Side chains for a minibinder against the UPF0260 protein BCS42_05685

One arginine stands out in the largely acidic and hydrophobic site on this target, the bacterial UPF0260 protein BCS42_05685. It lies near the target's C-terminal tail, along which a 65-residue minibinder lays its first strand. All structures here are computed, and each effect on binding is judged from a predicted interface rather than measured.

Target sequence: MNFWKTKTLPEMTTQEWESLCDGCAKCCLHKLEDEDTGNIYFTSIACRLIDLTSCRCTRYAERTQIIPDCLDLRQLETSQYHWLPVTCAYRLVHEGKELPMWHPLVSKNTASVEASGISIRSYARKELESDDIDDLEDFIIEWLE

Starting binder: SLEARRQVYREILRKRGVEREGLYLFFVDREGDRYFLVVRRDGVMRSFELSEEELRRLRRARLRQ

In silico complex, binder last:
Amino acid sequence: MNFWKTKTLPEMTTQEWESLCDGCAKCCLHKLEDEDTGNIYFTSIACRLIDLTSCRCTRYAERTQIIPDCLDLRQLETSQYHWLPVTCAYRLVHEGKELPMWHPLVSKNTASVEASGISIRSYARKELESDDIDDLEDFIIEWLE
Amino acid sequence: SLEARRQVYREILRKRGVEREGLYLFFVDREGDRYFLVVRRDGVMRSFELSEEELRRLRRARLRQ
Repeated sequence: MNFWKTKTLPEMTTQEWESLCDGCAKCCLHKLEDEDTGNIYFTSIACRLIDLTSCRCTRYAERTQIIPDCLDLRQLETSQYHWLPVTCAYRLVHEGKELPMWHPLVSKNTASVEASGISIRSYARKELESDDIDDLEDFIIEWLE
Repeated sequence: SLEARRQVYREILRKRGVEREGLYLFFVDREGDRYFLVVRRDGVMRSFELSEEELRRLRRARLRQ
């Protein structure tokens, strides 16, 4: 029986926990909350700390000190999981849902995430210190799949 | 509203002769002071520079309308 089907997130070993991350980096996109509905909208603008070539944070150990709004997945409260992308394995496991077919744990192929176009590498733009993004609403992703 | 933004996207694409068949990822991208509507379908990306009028229409169709 696969561990993500039988264990809750707190029951996972460090190795199991780390294997859940698909490396898509959607969690590093800037987000907007609709204050009336509570809905979360993702934008195409990525955190200034991301390396879009590797899709990894360049300052991981310090990220929550540098970026106060950065989510710490190890310490998420139940109310915070809706801030994660709907494809995120941590959210899916928390919600009792199955992992998608392209997830490396399911496909057994580390290249399946990129081949499926899940990664932000193909569309995101990194926030630059010299750029002044006046209105993130311009950059909201409209996904119609 | 999201629906209002989708209608503006559809009008922009229709004017440029882009077929709507299939599923799309839509977003706005910026290069300097120029704005583009980017469309992704079946792994293929196309971008269309937005006019000032088109950009204003998208901005008026905000989430909070």

Every substitution is in the binder, and residues numbered above 65 always belong to the target. Each candidate is built on the best design so far and compared with it, and only improvements are carried forward.

Problem: Is the V28Y, R40Q and R64K candidate an improvement over the starting design?

Solution: No, it is predicted to be a large step backward. Binder Arg40, on the second strand, hydrogen-bonds to Ser122 and the Gly117 backbone, while binder Val28 and Arg64 only graze the target. The candidate cannot be placed reliably, and no single substitution can be blamed.

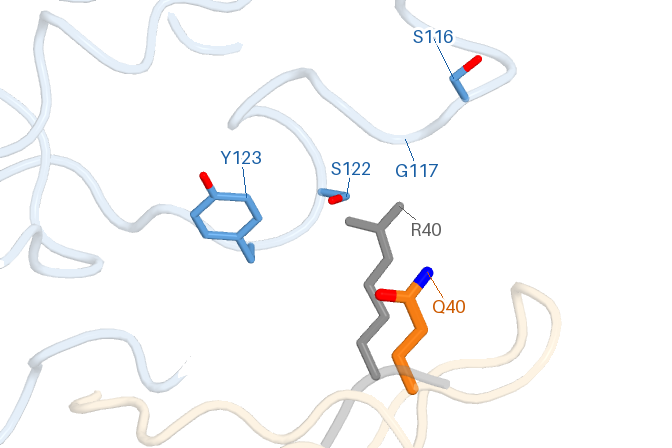
R40Q is laid onto the earlier pose, with the old side chain gray, the new one orange, and target Ser116, Gly117, Ser122 and Tyr123 blue. Dashes in these pictures mark polar contacts in a single prediction; only those that persist from model to model count as bonds in the text.

Problem: How does D29L affect recognition of the target?

Solution: Predicted recognition suffers. Binder Asp29, on the first strand, forms a salt bridge with Arg125. Leucine is similar in size but uncharged, which may explain the loss, although its own placement is uncertain.

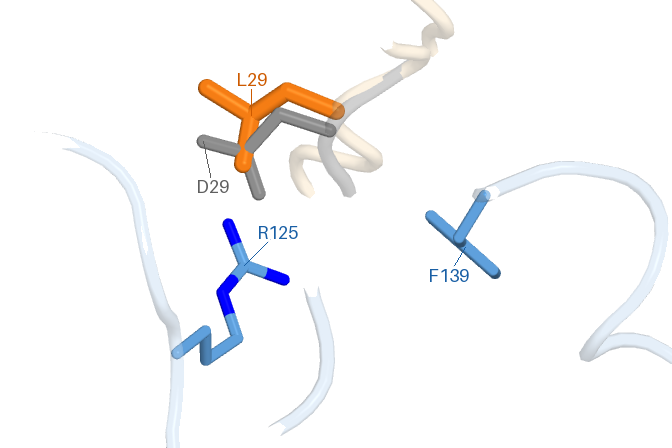
D29L is shown with target Arg125 and Phe139.

Problem: Does D29W make this a weaker binder?

Solution: Yes, it is modelled as weaker. Tryptophan can stack against arginine, but no dependable arrangement emerges here. A large ring seems a poor substitute for a negative charge near Arg125.

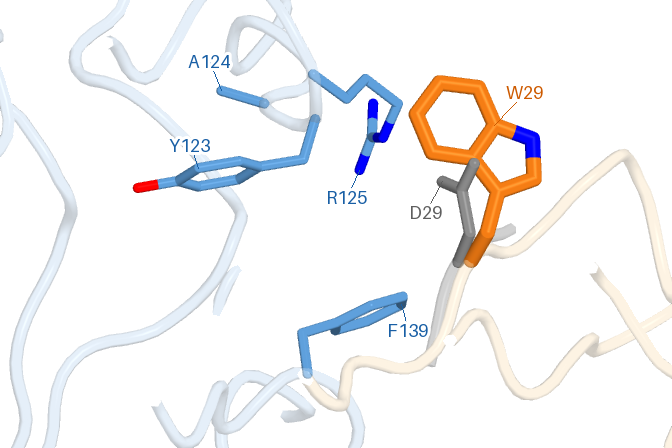
D29W is shown with target Tyr123, Ala124, Arg125 and Phe139.

Problem: True or false: with D29E, R30F and R64K, the binder no longer binds as well.

Solution: False; it is expected to bind about as well. In the binder, Glu29 keeps the charge but loses the bridge to Arg125, Phe30 rests against Arg125 and Phe139, and Lys64 pairs with target Asp36. These gains may offset the lost bridge.

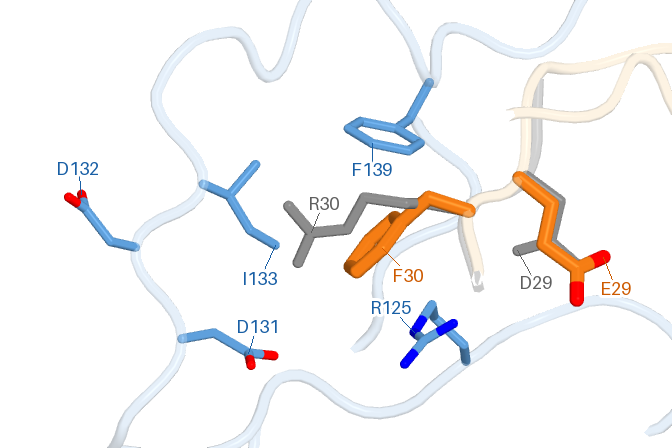
R30F and D29E appear beside target Arg125, Ile133 and Phe139.

Problem: Does F26I make the association less stable?

Solution: No, the modelled association becomes far more stable, and F26I is carried forward. Like phenylalanine, isoleucine at this first-strand position makes a backbone hydrogen bond with Glu142 and lies against Glu142 and Leu144. The difference appears nearby, where binder Arg10 now reaches Leu144 and binder Leu23 meets Trp143 and Leu144. A smaller, beta-branched side chain plausibly favors the strand and lets the tail settle closer.

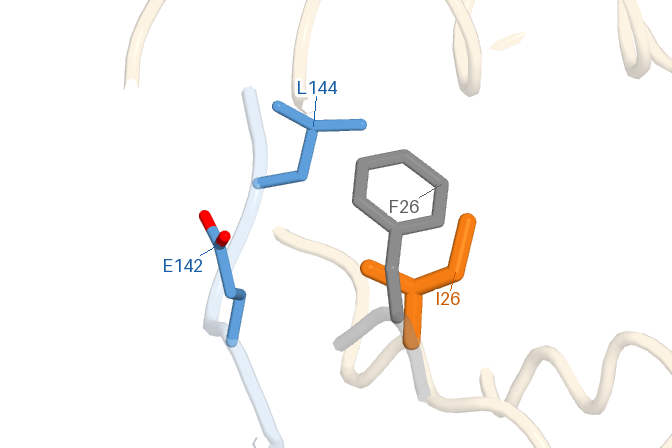
F26I is shown with target Glu142 and Leu144.

Problem: Gain, loss or no change from L25H?

Solution: A predicted loss. Binder Leu25, on the first strand, sits against Tyr123 and Trp143. Histidine keeps Trp143 but trades Tyr123 for Ile141. Its rigid polar ring may fit poorly among these side chains.

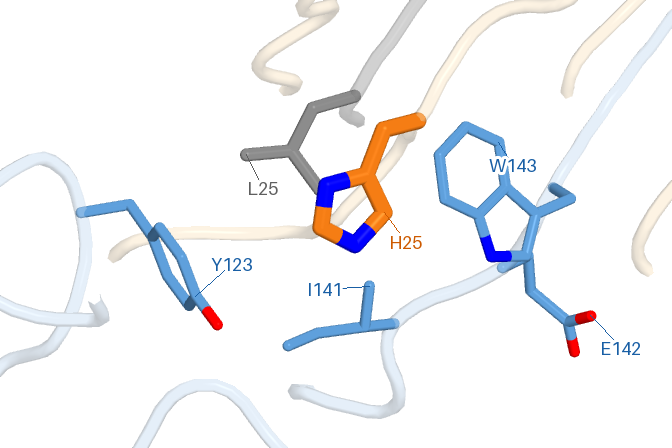
L25H is shown among target Tyr123, Ile141, Glu142 and Trp143.

Problem: Is the I26K candidate an improvement over the best design so far?

Solution: No, it is a large step backward in the prediction. Lysine keeps the backbone hydrogen bond and adds a salt bridge with Glu142, but binder Arg6 and Arg10 lose Leu144, and binder Leu23 loses Trp143. The charge pair apparently cannot repay the lost packing around it.

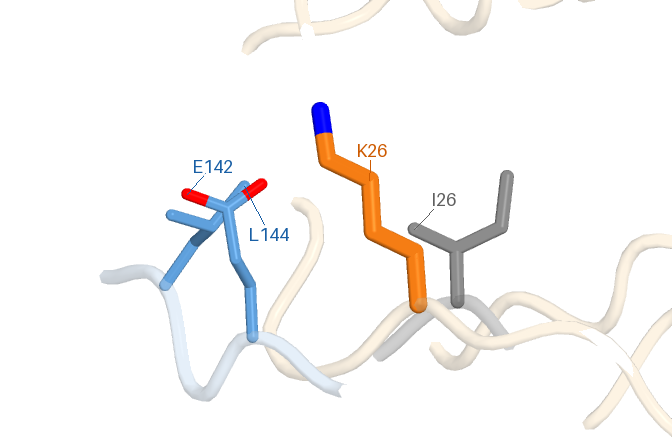
I26K appears beside target Glu142 and Leu144.

Problem: What do F27M, V28Y and L63W do to recognition of the target?

Solution: Computed recognition suffers badly. Binder Phe27 nestles against target Ser44, Tyr123 and Ile141, its strand neighbor Val28 against Phe139, and binder loop residue Leu63 against target Tyr41 and Ile140. With all three replaced, the complex has no trustworthy geometry. Crowding by the larger rings is possible, but the effects cannot be separated.

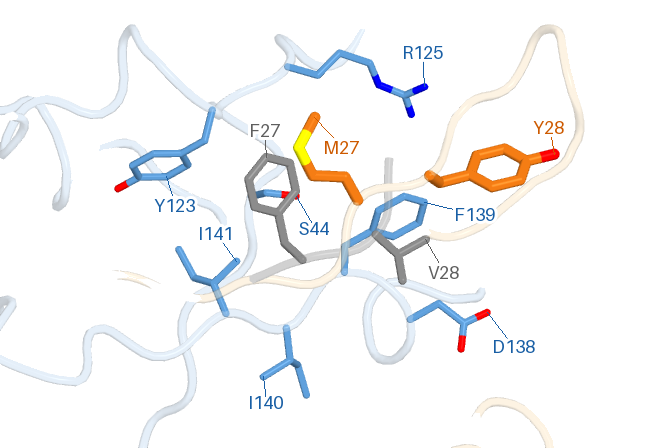
F27M and V28Y appear with target Ser44, Tyr123, Phe139, Ile140 and Ile141.

Problem: Do G22D, F27S and Y35W weaken binding?

Solution: Yes, predicted binding is far weaker. Binder Ser27 keeps Ile141 but no longer reaches target Ser44 or Tyr123. The binder's loop residue Asp22 only brushes Glu145, and its second-strand Trp35 adds Asp138 to its Phe139 contact. Some packing on Trp143 and Leu144 also disappears. Losing the phenyl ring is a plausible cause, though it is not isolated.

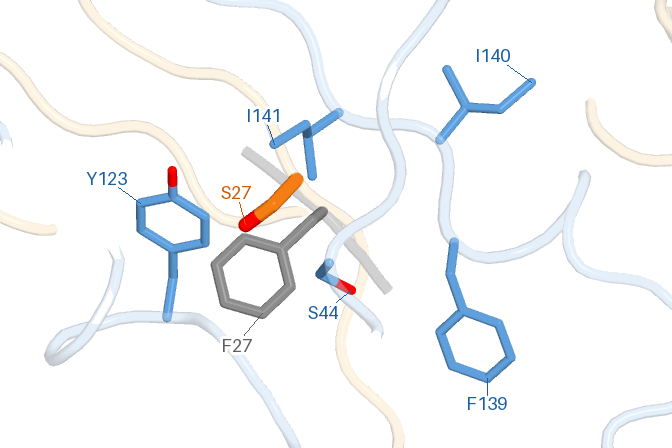
F27S is shown with target Ser44, Tyr123 and Ile141.

Problem: True or false: with R6K, the binder falls behind the best design so far.

Solution: False; it is computed to bind about as well. Binder Arg6, on the first helix, forms a salt bridge with Glu142 and leans on Leu144. Lysine keeps only the Leu144 contact, suggesting that this bridge contributes little.

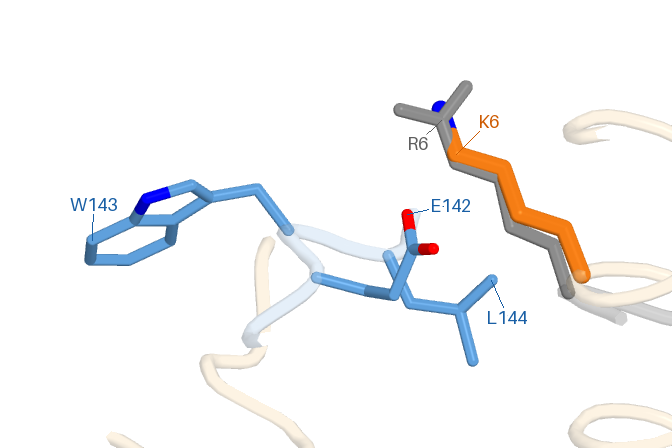
R6K appears beside target Glu142, Trp143 and Leu144.

Problem: Does R64A destabilize the association?

Solution: No, predicted stability is about the same. Arg64, in the binder's closing loop, makes a backbone hydrogen bond to Glu137, which alanine merely grazes. The long charged side chain seems dispensable.

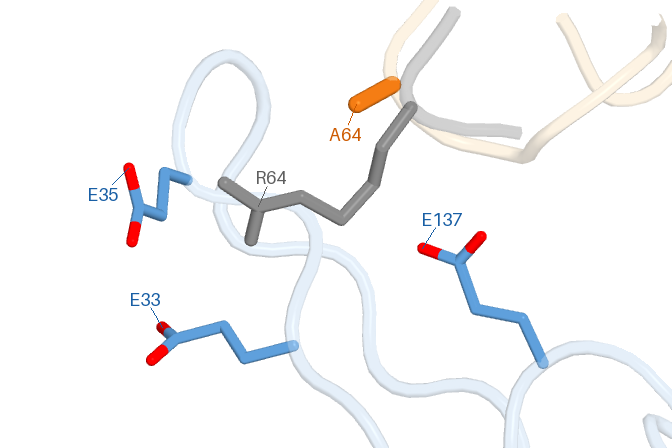
R64A is shown with target Glu33, Glu35 and Glu137.

Problem: Gain, loss or no change from L25Q?

Solution: A predicted gain, and L25Q is carried forward. Glutamine lies against Ile141 and Trp143, while binder Arg40 takes up Tyr123 and binder Tyr9 reaches Leu144. Binder Arg30 also no longer sits close to the like-charged Arg125. Histidine has the same direct partners and fares worse, so those contacts do not explain the gain. Glutamine's flexibility may let its neighbors settle better.

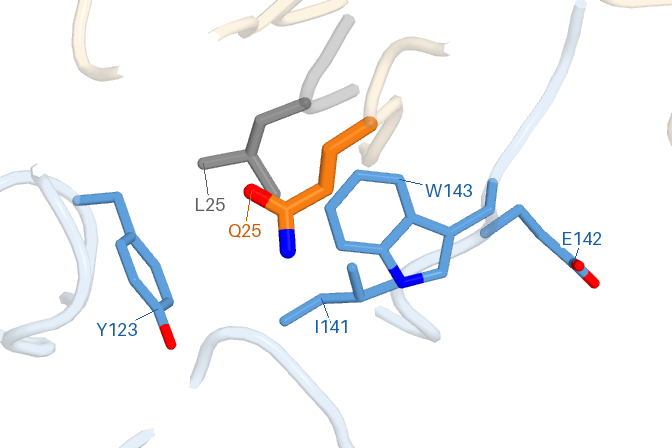
L25Q is shown among target Tyr123, Ile141, Glu142 and Trp143.

Problem: Is the V8I, Q25L and D29R candidate an improvement over the best design so far?

Solution: No, it is modelled as a large step backward. Binder position 8, on the first helix, makes no lasting target contact either way, and Q25L undoes the preceding gain. Binder Arg29 hydrogen-bonds to the Tyr123 backbone but replaces the salt bridge to Arg125 with a like charge. Repulsion probably adds to the cost of the reversal.

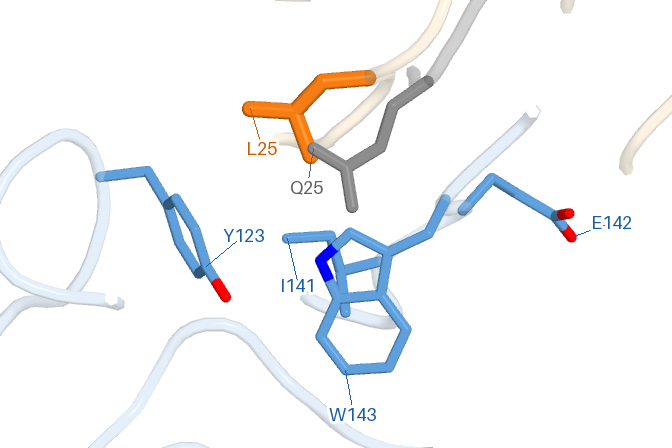
Q25L appears with target Tyr123, Ile141, Glu142 and Trp143.

Problem: How does V28S affect recognition of the target?

Solution: Predicted recognition suffers greatly. Binder Val28 rests on Phe139 and makes a backbone hydrogen bond to target Ser44. Serine instead bonds to the backbone of Asp138, Phe139 and Ile140, and the first helix's contacts shift. The new hydrogen bonds apparently cannot replace valine's nonpolar packing and preference for strands.

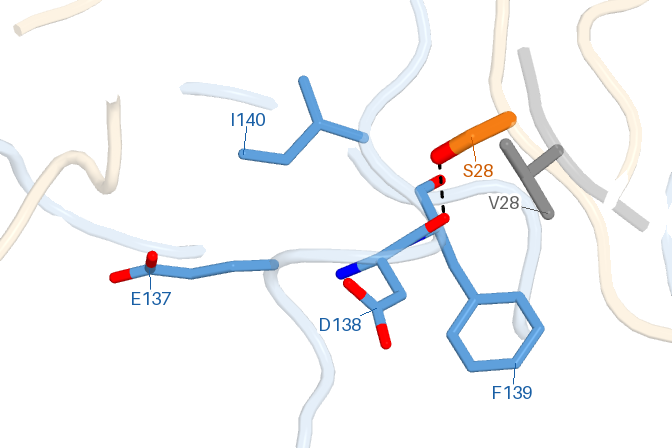
V28S is shown with target Glu137, Asp138, Phe139 and Ile140.

Problem: Do L2M, R20F and Y24E make this a weaker binder?

Solution: No, it is predicted to be a stronger one, and all three are carried forward. Met2, on the binder's first helix, meets target Tyr41 and Glu142. In a binder loop, Phe20 covers Leu144, where arginine has no lasting contact. Binder Glu24 keeps the first strand's backbone hydrogen bond with Leu144 but gives up tyrosine's packing, and binder Arg6 and Tyr9 also leave Leu144. The phenyl ring may be a better partner for that leucine, though its share is not isolated.

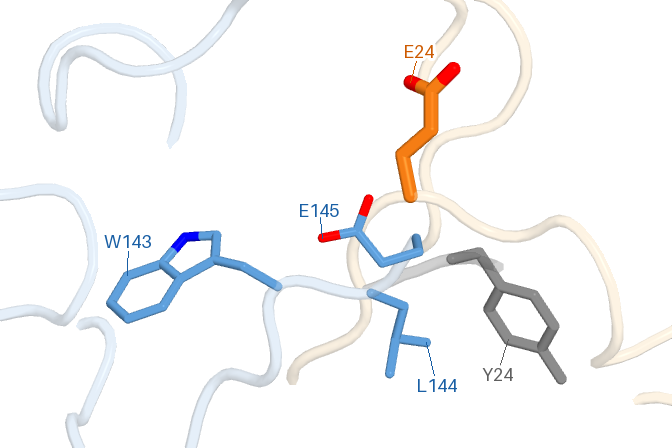
Y24E appears beside target Trp143, Leu144 and Glu145.

Problem: True or false: with M2L, the binder no longer binds as well.

Solution: False; it is expected to bind about as well. Leucine now touches target Tyr41 and Glu142 just as methionine does. The preceding gain therefore probably comes from R20F, Y24E or both.

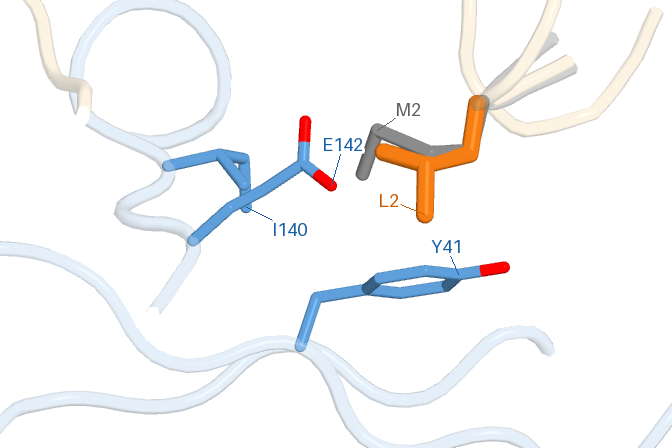
M2L is shown with target Tyr41, Ile140 and Glu142.

Problem: Do R10Y, F27Y and R62Y make the association less stable?

Solution: No, computed stability is about the same. Binder position 10 has no steady partner before or after, and binder Tyr27 keeps phenylalanine's contacts. In the binder's closing loop, Tyr62 loses salt bridges to Asp135 and Glu137 but gains Ile140, while binder Glu31 pairs with Arg125. Gains and losses may cancel.

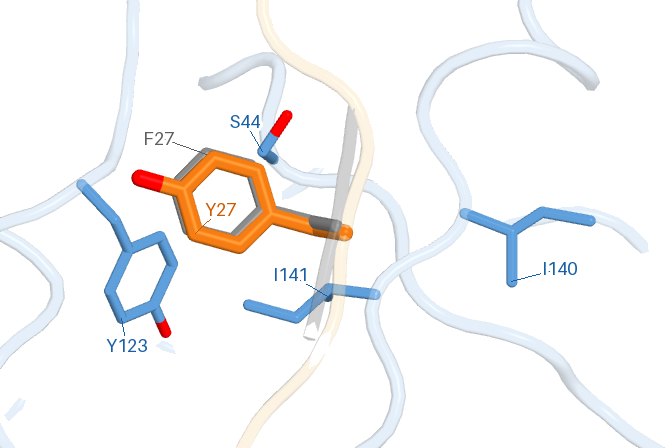
F27Y is shown with target Ser44, Tyr123, Ile140 and Ile141.

Problem: Gain, loss or no change from R30Y?

Solution: Essentially no predicted change. Tyrosine at this first-strand position keeps the backbone hydrogen bond to Arg125 and the contact with Phe139, and adds packing against Arg125. The position seems to accept either arginine or an aromatic ring.

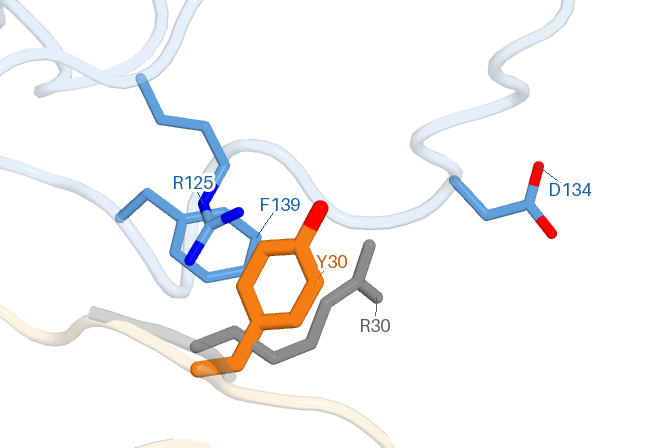
R30Y appears beside target Arg125, Asp134 and Phe139.

The best design overall carries L2M, R20F, Y24E, L25Q and F26I. It has a confidently modelled interface and is predicted to bind far better than the start.

Final binder: SMEARRQVYREILRKRGVEFEGLEQIFVDREGDRYFLVVRRDGVMRSFELSEEELRRLRRARLRQ

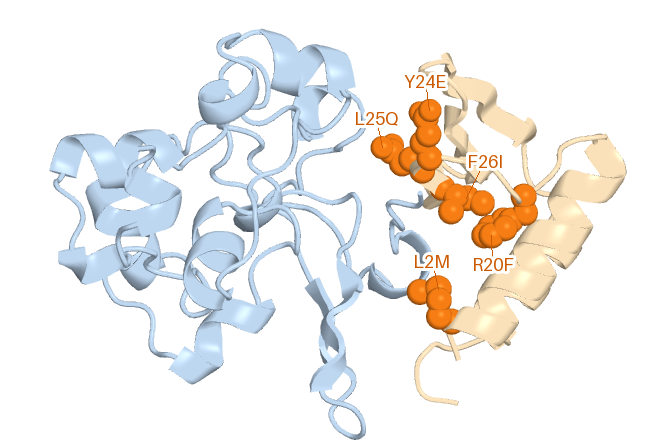
The final complex shows the target in pale blue and the binder in pale orange, with side chains that differ from the start as orange spheres.

The predictions favor a binder whose first strand pairs with the backbone of target Glu142 and Leu144 and carries compact, beta-branched side chains at positions 26 and 28. Isoleucine at 26 ranks far above phenylalanine or lysine, and valine at 28 far above serine. Both candidates with tyrosine at 28 also fare badly, though each has other substitutions. Binder position 25 favors glutamine over leucine, and leucine over histidine. Position 27 appears to want an aromatic ring against target Ser44, Tyr123 and Ile141, judging from combined substitutions. Position 29 favors a negative charge near Arg125, so hydrophobic and probably positive side chains are best avoided there.

Near Leu144, the predictions favor binder Phe20 and Glu24, tested only together, while binder positions 2, 6, 30 and 64 tolerate the alternatives tried. Above all, they argue against giving up the small nonpolar side chains at binder positions 26 and 28 for an extra salt bridge or hydrogen bond.